User: A tryptophan in a loop stands out at this site on a DNA mismatch repair protein from Agromyces, and an antibody Fv is modelled against it.

Target sequence, possibly a single domain: MHASVLARPREEFPAEVRGLRLVAAAPDVWRVTARDGAVLGHIDRTIVDGSPRYRARRRSPGRTTLVELGEFWNGRDAVDVFR

Starting Fv: VH: EVKLVESGGGLVQPGGSLTLSCATSGFTFSSYSMYWVRQTPEKRLEWVAYINDNGLLKYYSDAVKGRFTISRDNAKNTLFLQMSRLKSEDTAVYYCARLKYPALGYWGQGTSVTVSS VL: DVVMTQTPLSLPVSLGDQASISCRSSQSVLMSDGNNYLHWYLQKPGQSPKLLIYKASNRLSGVPDRFSGSGSGTDFTLKISRVEAEDLGVYFCSQQVRIYSATFGGGTKLEIK

In silico complex, binder last:
């Protein structure tokens, strides 16, 4: 996604939430980065039987498995897990 | 039709252990987070534990943290609550529950646990 | 923890009366998505709780329109416009601002005078 030059509004999340940046990585998936560019983890949104939920996850150091950090009704709470 | 059926309750002495089961049907169990909620003899409702769909994320109320373990077997469509170091204040009817967004819209009939000497 | 306080604890009525039950939360249950994560349940004797109203004011399918919920933030009300015998039991309000947990009010017993 390279539309930042077009100044599109942030539809899913604010540009920055307490020093964290959210970057769309795929449909319903956002990468969470620190101000210095370090990737802290990902948030994904899923719908199960009409129920939205946001899941915050990160990669374990030195492994490919993901660590579940939490599940939330809204994206703001999911982002806050990374602070 | 969503069905949740708890079992495994009974009379236990303080300090004892007990495992509750919740058999589920009528929905894709492996796609849903599940809950245990209990109702005390005074009729207060208290959330006990939560487990997400893949079983890797678990949360407990402060009252049971360190003593109870929630788990699930997605191949058998069954939710569990392992209870240890039981206290008199754990006496309650225990319900398993599933979300009906954004609330607990599906509850079992409950199974009674009594902790008494 | 979000503490839920219901009043009254007991509400005696005659059939056909209007009933009103109050629920207050110690913290706002209005979340950033604009929804109040406040729900109402009815528990009849010998039964498990049954969801009636979700997100403060939305009736679950099959719940009669004589039930209405209102309020926002910390103060909420459940009204029953004409109480019928099937409405008797204990009403609980509940918050679920986090997907994984809930706290419940102490209950209001709706009973015949």
């Amino acid at each position: 996604m390279h539309a930042s030059v077009l100044a599109r509004p942030r539809e899913e999340f604010p540009a920055e939430v307490r020093g964290l940046r959210l970057v769309a990585a795929a449909p319903d998936v956002w990468r969470v980065t620190a101000r210095d560019g370090a990737v802290l983890g990902h948030i994904d949104r899923t719908i199960v039987d009409g129920s939205p939920r946001y899941r915050a996850r990160r990669r374990s150091p030195g492994r490919t498995t993901l660590v579940e950090l939490g599940e939330f009704w809204n994206g703001r709470d999911a982002v806050d897990v990374f602070r | 039709e969503v069905k949740l059926v708890e079992s495994g309750g009974g009379l236990v002495q303080p300090g004892g252990s007990l495992t509750l089961s919740c058999a589920t049907s009528g929905f894709t169990f492996s796609s849903y987070s599940m809950y245990w909620v209990r109702q005390t003899p005074e009729k207060r409702l208290e959330w006990v534990a939560y487990i997400n769909d893949n079983g890797l994320l678990k949360y407990y109320s402060d009252a049971v943290k360190g003593r109870f373990t929630i788990s699930r077997d997605n191949a058998k469509n069954t939710l569990f609550l392992q209870m240890s170091r039981l206290k008199s204040e754990d006496t309650a009817v225990y319900y398993c529950a599933r979300l009906k967004y954004p609330a607990l819209g599906y509850w079992g009939q409950g199974t009674s646990v009594t902790v008494s000497s | 923890d979000v503490v839920m306080t219901q009043t009254p604890l007991s509400l005696p009525v005659s059939l056909g009366d209007q009933a009103s039950i109050s629920c207050r939360s110690s913290q706002s249950v209005l979340m950033s998505d604009g929804n109040n994560y406040l729900h109402w349940y009815l528990q009849k004797p010998g039964q498990s709780p049954k969801l009636l109203i979700y997100k403060a004011s939305n009736r679950l399918s099959g719940v009669p329109d004589r039930f209405s919920g209102s309020g926002s933030g910390t103060d909420f009300t459940l009204k029953i416009s004409r109480v019928e015998a099937e409405d008797l039991g204990v009403y609980f309000c509940s918050q679920q601002v986090r997907i994984y947990s809930a706290t419940f009010g102490g209950g209001t017993k709706l009973e015949i005078k």

Numbering is sequential along each chain, rather than by an antibody scheme. How does the Fv sit?

Model: The structures and all effects on binding are computed, with nothing measured experimentally. Both CDR3 loops and light-chain Tyr37 surround the target's Trp73. Heavy-chain CDR2 lies along the target strands carrying Arg53, Arg55, Glu68 and Glu71, while heavy-chain Arg98 pairs with target Asp49. Each round is compared with the reference, the best design so far.

User: What happens with heavy-chain Y101G and light-chain Y100P? Tyr101 rests against target Ser51, Pro52 and Trp73, while Tyr100 only grazes Glu71.

Model: Predicted affinity is lower, and no reliable pose emerges. Glycine removes a packing surface and proline constrains the backbone, so either could be responsible.

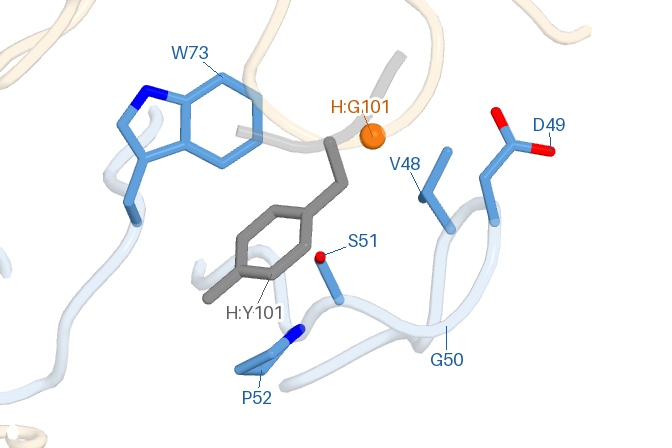
Heavy-chain Y101G near target Ser51, Pro52 and Trp73, with the old side chain gray, the new one orange and target residues blue. The close-ups each come from a single predicted structure, whose polar contacts are dashed; the text follows the consensus of the predictions, so the two can differ.

User: And heavy-chain D53F? Asp53 forms salt bridges with target Arg53 and Arg55, though it also lies near Glu71.

Model: This is expected to be a much weaker binder. Its pose is uncertain, but phenylalanine cannot balance the arginines' charge, which probably matters more than relieving repulsion from Glu71.

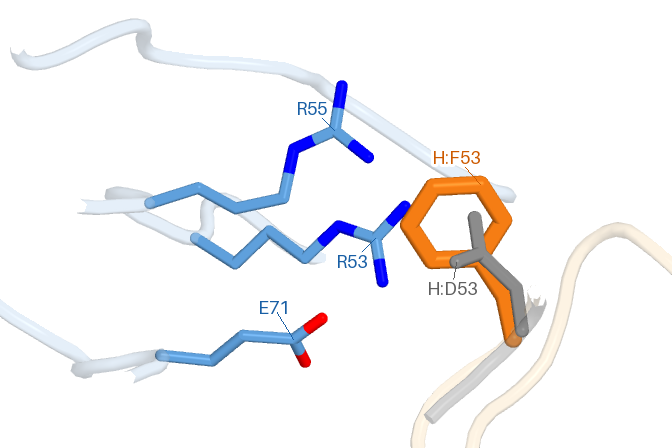
Heavy-chain D53F, laid onto the earlier pose, beside target Arg53, Arg55 and Glu71.

User: Next is heavy-chain Y32E/N52K/L99F with light-chain V97T. Tyr32 contacts target Val48 and Asp49, Asn52 hydrogen-bonds to Glu71, Leu99 packs against Trp73, and Val97 brushes it.

Model: The set is predicted to destabilize the complex greatly, leaving no dependable pose. Glutamate near Asp49 could be repelled, but no single substitution can be blamed.

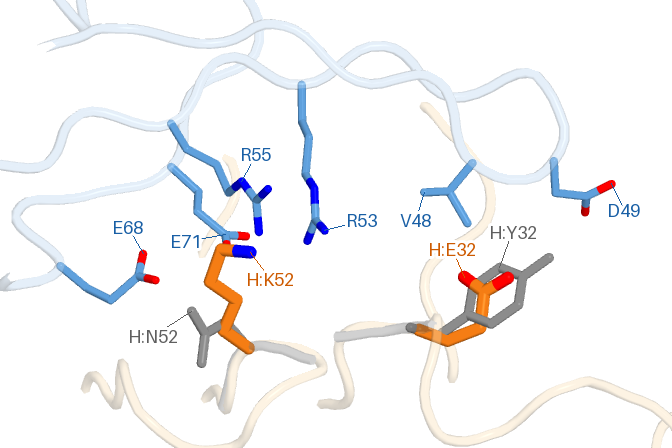
Heavy-chain N52K and Y32E, laid onto the earlier pose, near target Val48, Asp49, Glu68 and Glu71.

User: What about heavy-chain Y32R/L57F? Tyr32 meets target Val48 and Asp49, and Leu57 lies across Glu68, Gly70 and Glu71.

Model: Predicted affinity is lower. Arginine might seem a natural partner for Asp49, but without a trustworthy pose, neither its fit nor that of the bulkier phenylalanine can be judged.

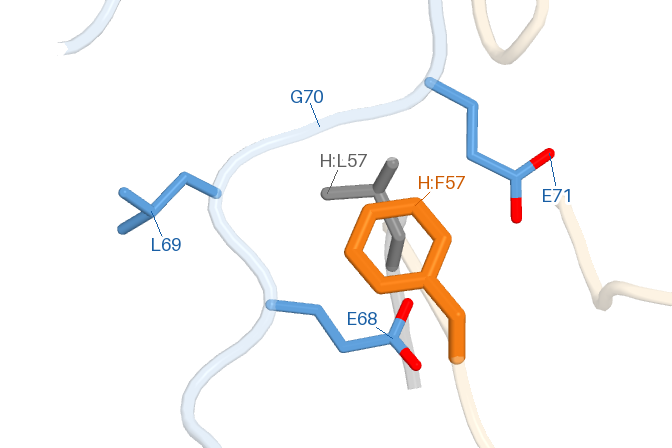
Heavy-chain L57F beside target Glu68, Leu69, Gly70 and Glu71.

User: How does light-chain M31N/Y100H fare? Met31 only skims target Asn74 and Asp77, as Tyr100 does Glu71.

Model: It is expected to be a stronger binder and becomes the reference. Asn31 hydrogen-bonds to Asn74 and Asp77, while His100 makes no lasting contact. A small amide plausibly suits this polar patch better than methionine, though the substitutions are not separated. Heavy-chain Tyr101 also shifts from target Pro52 toward Val48 and Asp49.

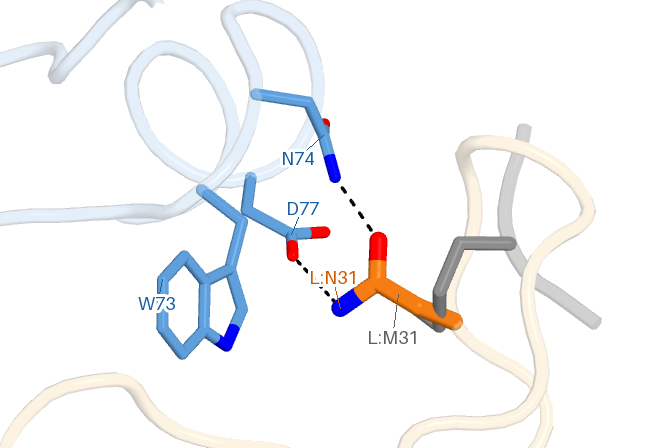
Light-chain M31N beside target Trp73, Asn74 and Asp77.

User: What does heavy-chain D53R do? Asp53 now pairs with target Arg53 and remains close to Glu71.

Model: Predicted affinity is far lower. The new arginine forms a salt bridge with Glu71 but sits near target Arg55, and heavy-chain Asn52 and Leu57 lose their hold on Glu71. The position seems to need a partner for the target's arginines more than one for its glutamate.

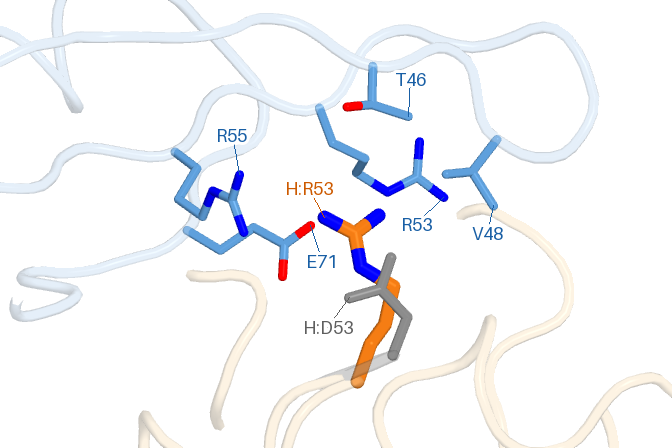
Heavy-chain D53R among target Arg53, Arg55 and Glu71.

User: And heavy-chain P102Q, where the proline leans on target Trp73?

Model: The substitution is predicted to stabilize the complex and is carried forward. Gln102 keeps the Trp73 contact and also reaches Ser51, although heavy-chain Tyr101 withdraws from Val48, Asp49 and Ser51. A longer side chain and freer backbone may let the loop settle better.

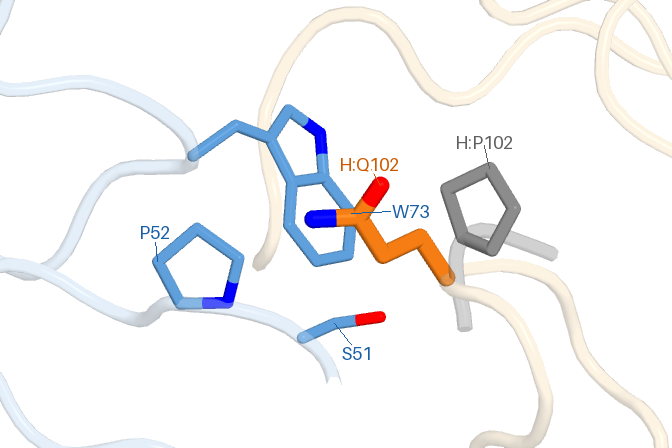
Heavy-chain P102Q beside target Ser51, Pro52 and Trp73.

User: Now take heavy-chain L57N/L99Q with light-chain S32N/I99L. Leu57 covers target Gly70 and Glu71, Leu99 touches Trp73, Ser32 hydrogen-bonds to Asn74, and Ile99 contacts Arg53, Glu71 and Trp73.

Model: A much weaker binder is expected. Asn57 touches Glu68 instead, Gln99 stays on Trp73, and Asn32 keeps the Asn74 bond while reaching Arg76. Light-chain Leu99 trades Arg53 for Phe72. Making both heavy-chain leucines polar may cost hydrophobic packing, but that remains an inference.

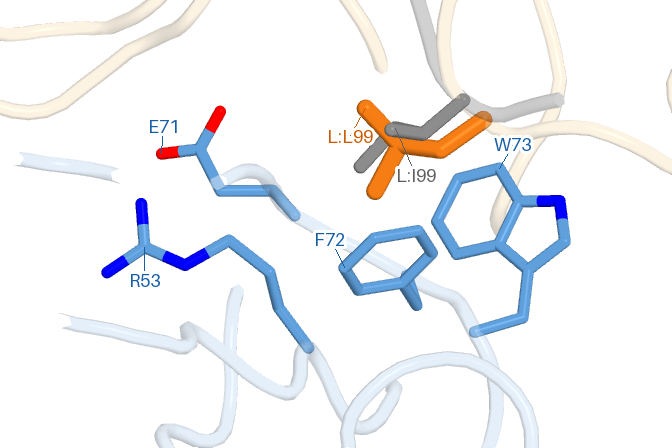
Light-chain I99L near target Arg53, Glu71, Phe72 and Trp73.

User: What about heavy-chain Y101D with light-chain I99F? Tyr101 now hardly reaches target Asp49, and Ile99 sits against Arg53, Glu71 and Trp73.

Model: Predicted affinity is essentially unchanged, so the reference stays. Asp101 is just as loosely engaged. Phe99 keeps isoleucine's partners and adds Phe72, so the ring fits, but the pair brings no net gain.

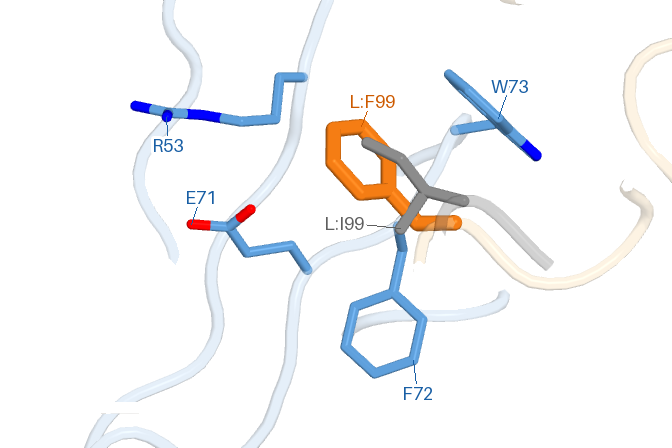
Light-chain I99F against target Arg53, Glu71, Phe72 and Trp73.

User: And heavy-chain Q102E? The glutamine packs against target Ser51 and Trp73.

Model: It is expected to bind about as well, and is not kept. Glu102 hydrogen-bonds to Ser51 and stays on Trp73, while heavy-chain Asn52 loses Glu71 and Asp53 loses its salt bridge to target Arg53. These changes may offset each other.

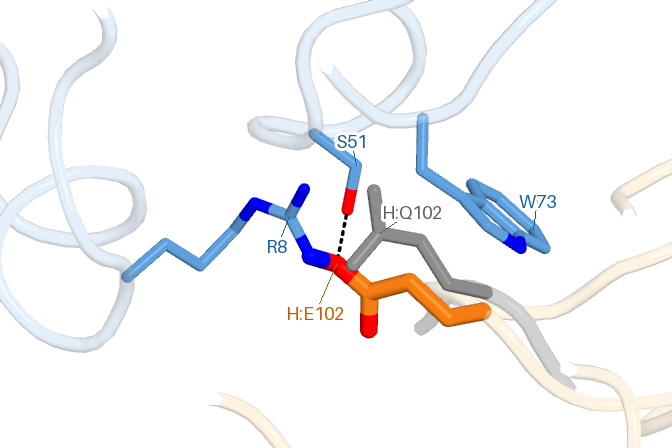
Heavy-chain Q102E, with the old binder laid onto the new pose, near target Arg8, Ser51 and Trp73.

User: Suppose heavy-chain S31K/Y32N/Y101D comes with light-chain I99F. Ser31 grazes target Val48, Tyr32 packs against Val48 and Asp49, Tyr101 skims Asp49, and Ile99 meets Arg53, Glu71 and Trp73.

Model: Together they are predicted to stabilize the complex, giving a new reference. Lys31 and Asn32 scarcely touch Val48, and Phe99 again adds Phe72. Asp101 now hydrogen-bonds through backbone atoms with Asp49 and Ser51, while heavy-chain Arg98 and Lys100 pack against Asp49 and Leu99 against Ser51.

Since Y101D/I99F alone makes little difference, S31K/Y32N appears to matter in this combination. Removing Tyr32's bulk may let heavy-chain CDR3 approach the target loop.

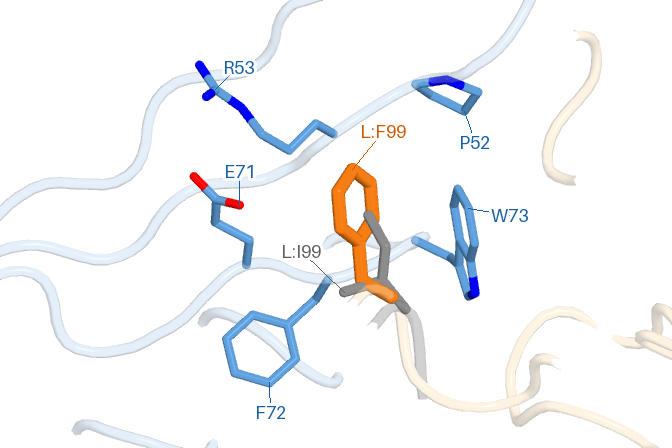
Light-chain I99F near target Pro52, Arg53, Glu71, Phe72 and Trp73.

User: What follows from heavy-chain N32Y/Y50K with light-chain N31D/S32H? Asn32 brushes target Val48 and Tyr50 hydrogen-bonds to Glu71. Asn31 and Ser32 both bond to Asn74, and Ser32 also to Asp77.

Model: Predicted affinity is much lower. Tyr32 packs against Val48 and Lys50 forms a salt bridge with Glu71, but heavy-chain Asn52 loses its Glu71 bond and Leu57 its packing there. Asp31 keeps Asn74 yet brings negative charge near Asp77, and His32 exchanges the serine's hydrogen bonds for contact with Arg76. Repulsion and lost bonds could both contribute.

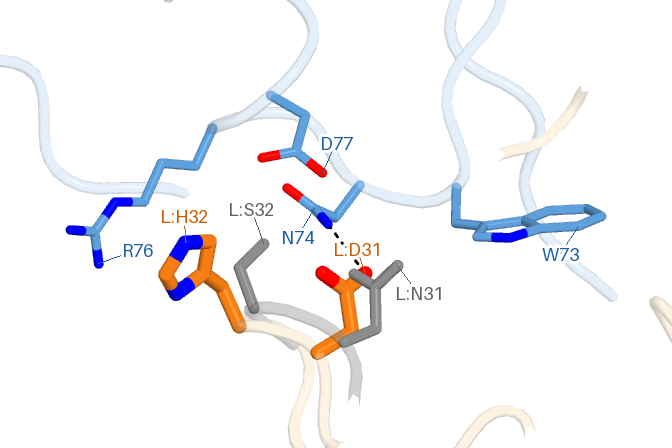
Light-chain N31D and S32H near target Trp73, Asn74, Arg76 and Asp77.

User: And light-chain N58T, at a CDR2 position with no persistent target contact?

Model: Predicted affinity is about the same, and the reference stands. Threonine makes no steady contact either, as suits a position outside the interface.

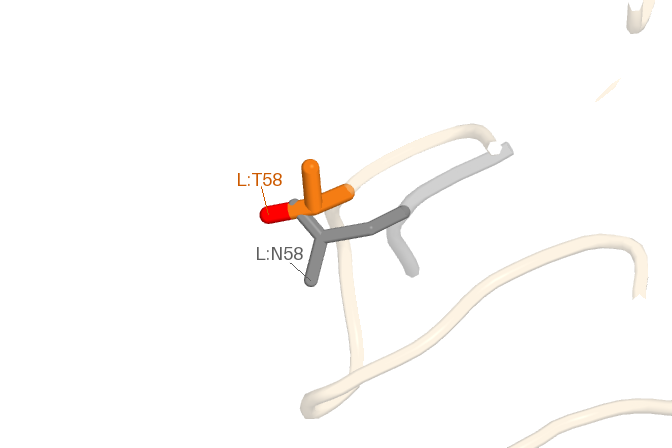
Light-chain N58T, with no target residue close enough to be drawn.

User: What of heavy-chain L99P with light-chain F99M? Leu99 contacts target Ser51 and Trp73, and Phe99 contacts Arg53, Glu71, Phe72 and Trp73.

Model: The pair is predicted to destabilize the complex. Met99 keeps phenylalanine's partners, but Pro99 leaves Trp73 and only grazes Asp49 and Ser51. Light-chain Ser32 and Val97 also lose hydrogen bonds to Asp77 and Trp73, respectively. Poorer enclosure of the tryptophan is a likely cause, though neither substitution is isolated.

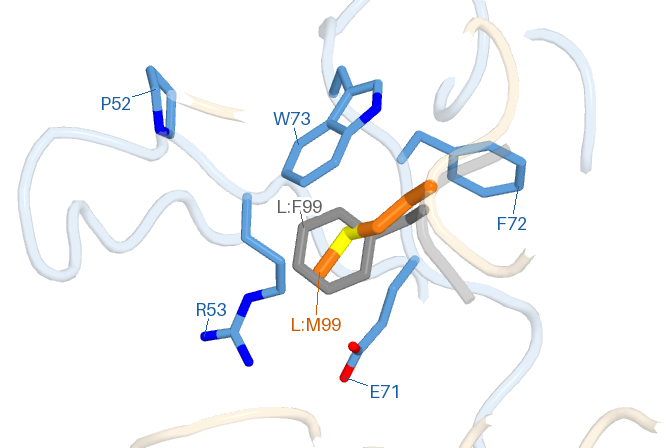
Light-chain F99M near target Arg53, Glu71, Phe72 and Trp73.

User: How about heavy-chain Q102P? Gln102 now packs against target Ser51, Pro52 and Trp73, with a backbone hydrogen bond to Ser51.

Model: This is expected to be a far weaker binder. Proline retains only Trp73. Heavy-chain Asp101 gains a salt bridge to target Arg53, but Asp53 loses its own and Asn52 loses Glu71. Glutamine and glutamate both reach Ser51, so proline's short reach and rigid backbone probably suit this position poorly.

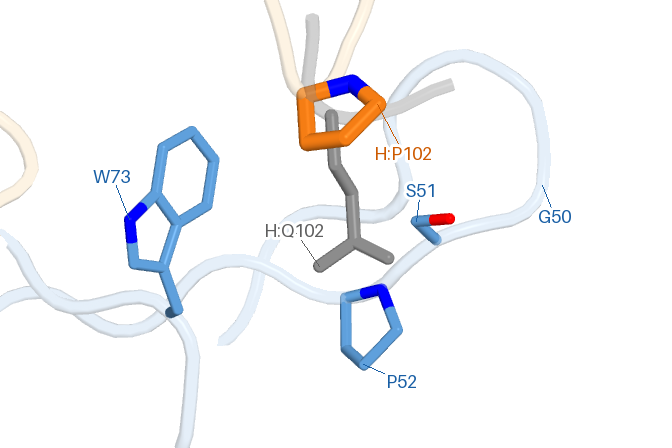
Heavy-chain Q102P beside target Gly50, Ser51, Pro52 and Trp73.

User: And heavy-chain D53F/L57I/D101I/Q102E? Asp53 pairs with target Arg53, Leu57 spans Glu68, Gly70 and Glu71, Asp101 bonds to Asp49 and Ser51, and Gln102 contacts Ser51, Pro52 and Trp73.

Model: Predicted affinity is far lower. Phe53 rests against Arg55 with no salt bridge, and Ile57 loses Glu71, as does heavy-chain Asn52. Ile101 makes backbone hydrogen bonds with target Asp49 and Arg53, while Glu102 holds Ser51 and Trp73. D53F is the leading suspect, given its large predicted cost alone in an earlier design.

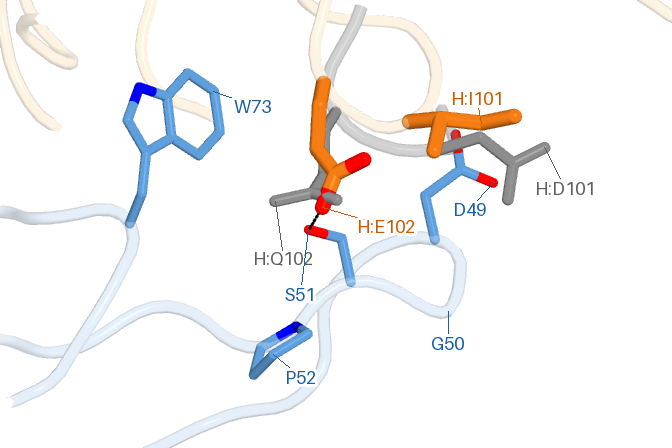
Heavy-chain Q102E and D101I near target Asp49, Ser51, Pro52 and Trp73.

User: Which design comes out best overall?

Model: The one combining heavy-chain S31K/Y32N/Y101D/P102Q with light-chain M31N/I99F/Y100H. It is expected to be a much stronger binder than the start, and its interface is modelled with confidence.

Final Fv: VH: EVKLVESGGGLVQPGGSLTLSCATSGFTFSKNSMYWVRQTPEKRLEWVAYINDNGLLKYYSDAVKGRFTISRDNAKNTLFLQMSRLKSEDTAVYYCARLKDQALGYWGQGTSVTVSS VL: DVVMTQTPLSLPVSLGDQASISCRSSQSVLNSDGNNYLHWYLQKPGQSPKLLIYKASNRLSGVPDRFSGSGSGTDFTLKISRVEAEDLGVYFCSQQVRFHSATFGGGTKLEIK

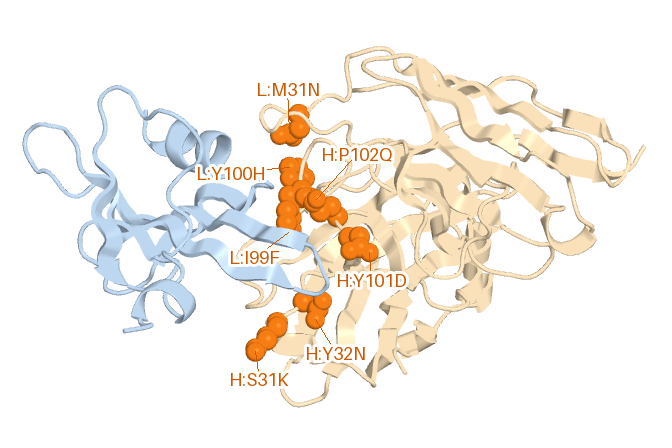
The whole final complex, with the target pale blue, the binder pale orange and side chains that differ from the start as orange spheres.

User: What does this target want from a binder?

Model: The predictions favor enclosing Trp73 with hydrophobic and aromatic side chains at heavy-chain Leu99 and light-chain Tyr37 and Phe99, supported by backbone hydrogen bonds involving light-chain Gln96 and Val97. Heavy-chain 102 favors a long polar residue, glutamine or glutamate, that also reaches Ser51.

Along the target's strands, they favor heavy-chain Asp53 facing Arg53, neutral hydrogen-bonding groups at heavy-chain Tyr50, Asn52 and Asn54 for Glu71 and Glu68, and Leu57 for packing. Target Asp49 is met by positive heavy-chain Arg98 and Lys100 and the backbone of Asp101. Target Asn74 and Asp77 suit small, neutral polar residues at light-chain 31 and 32.

The clearest things to avoid are phenylalanine or arginine at heavy-chain 53 and proline at heavy-chain 102. Proline or a polar residue at heavy-chain 99 and an acid at light-chain 31 also look unfavorable, though that evidence comes only from combined substitutions.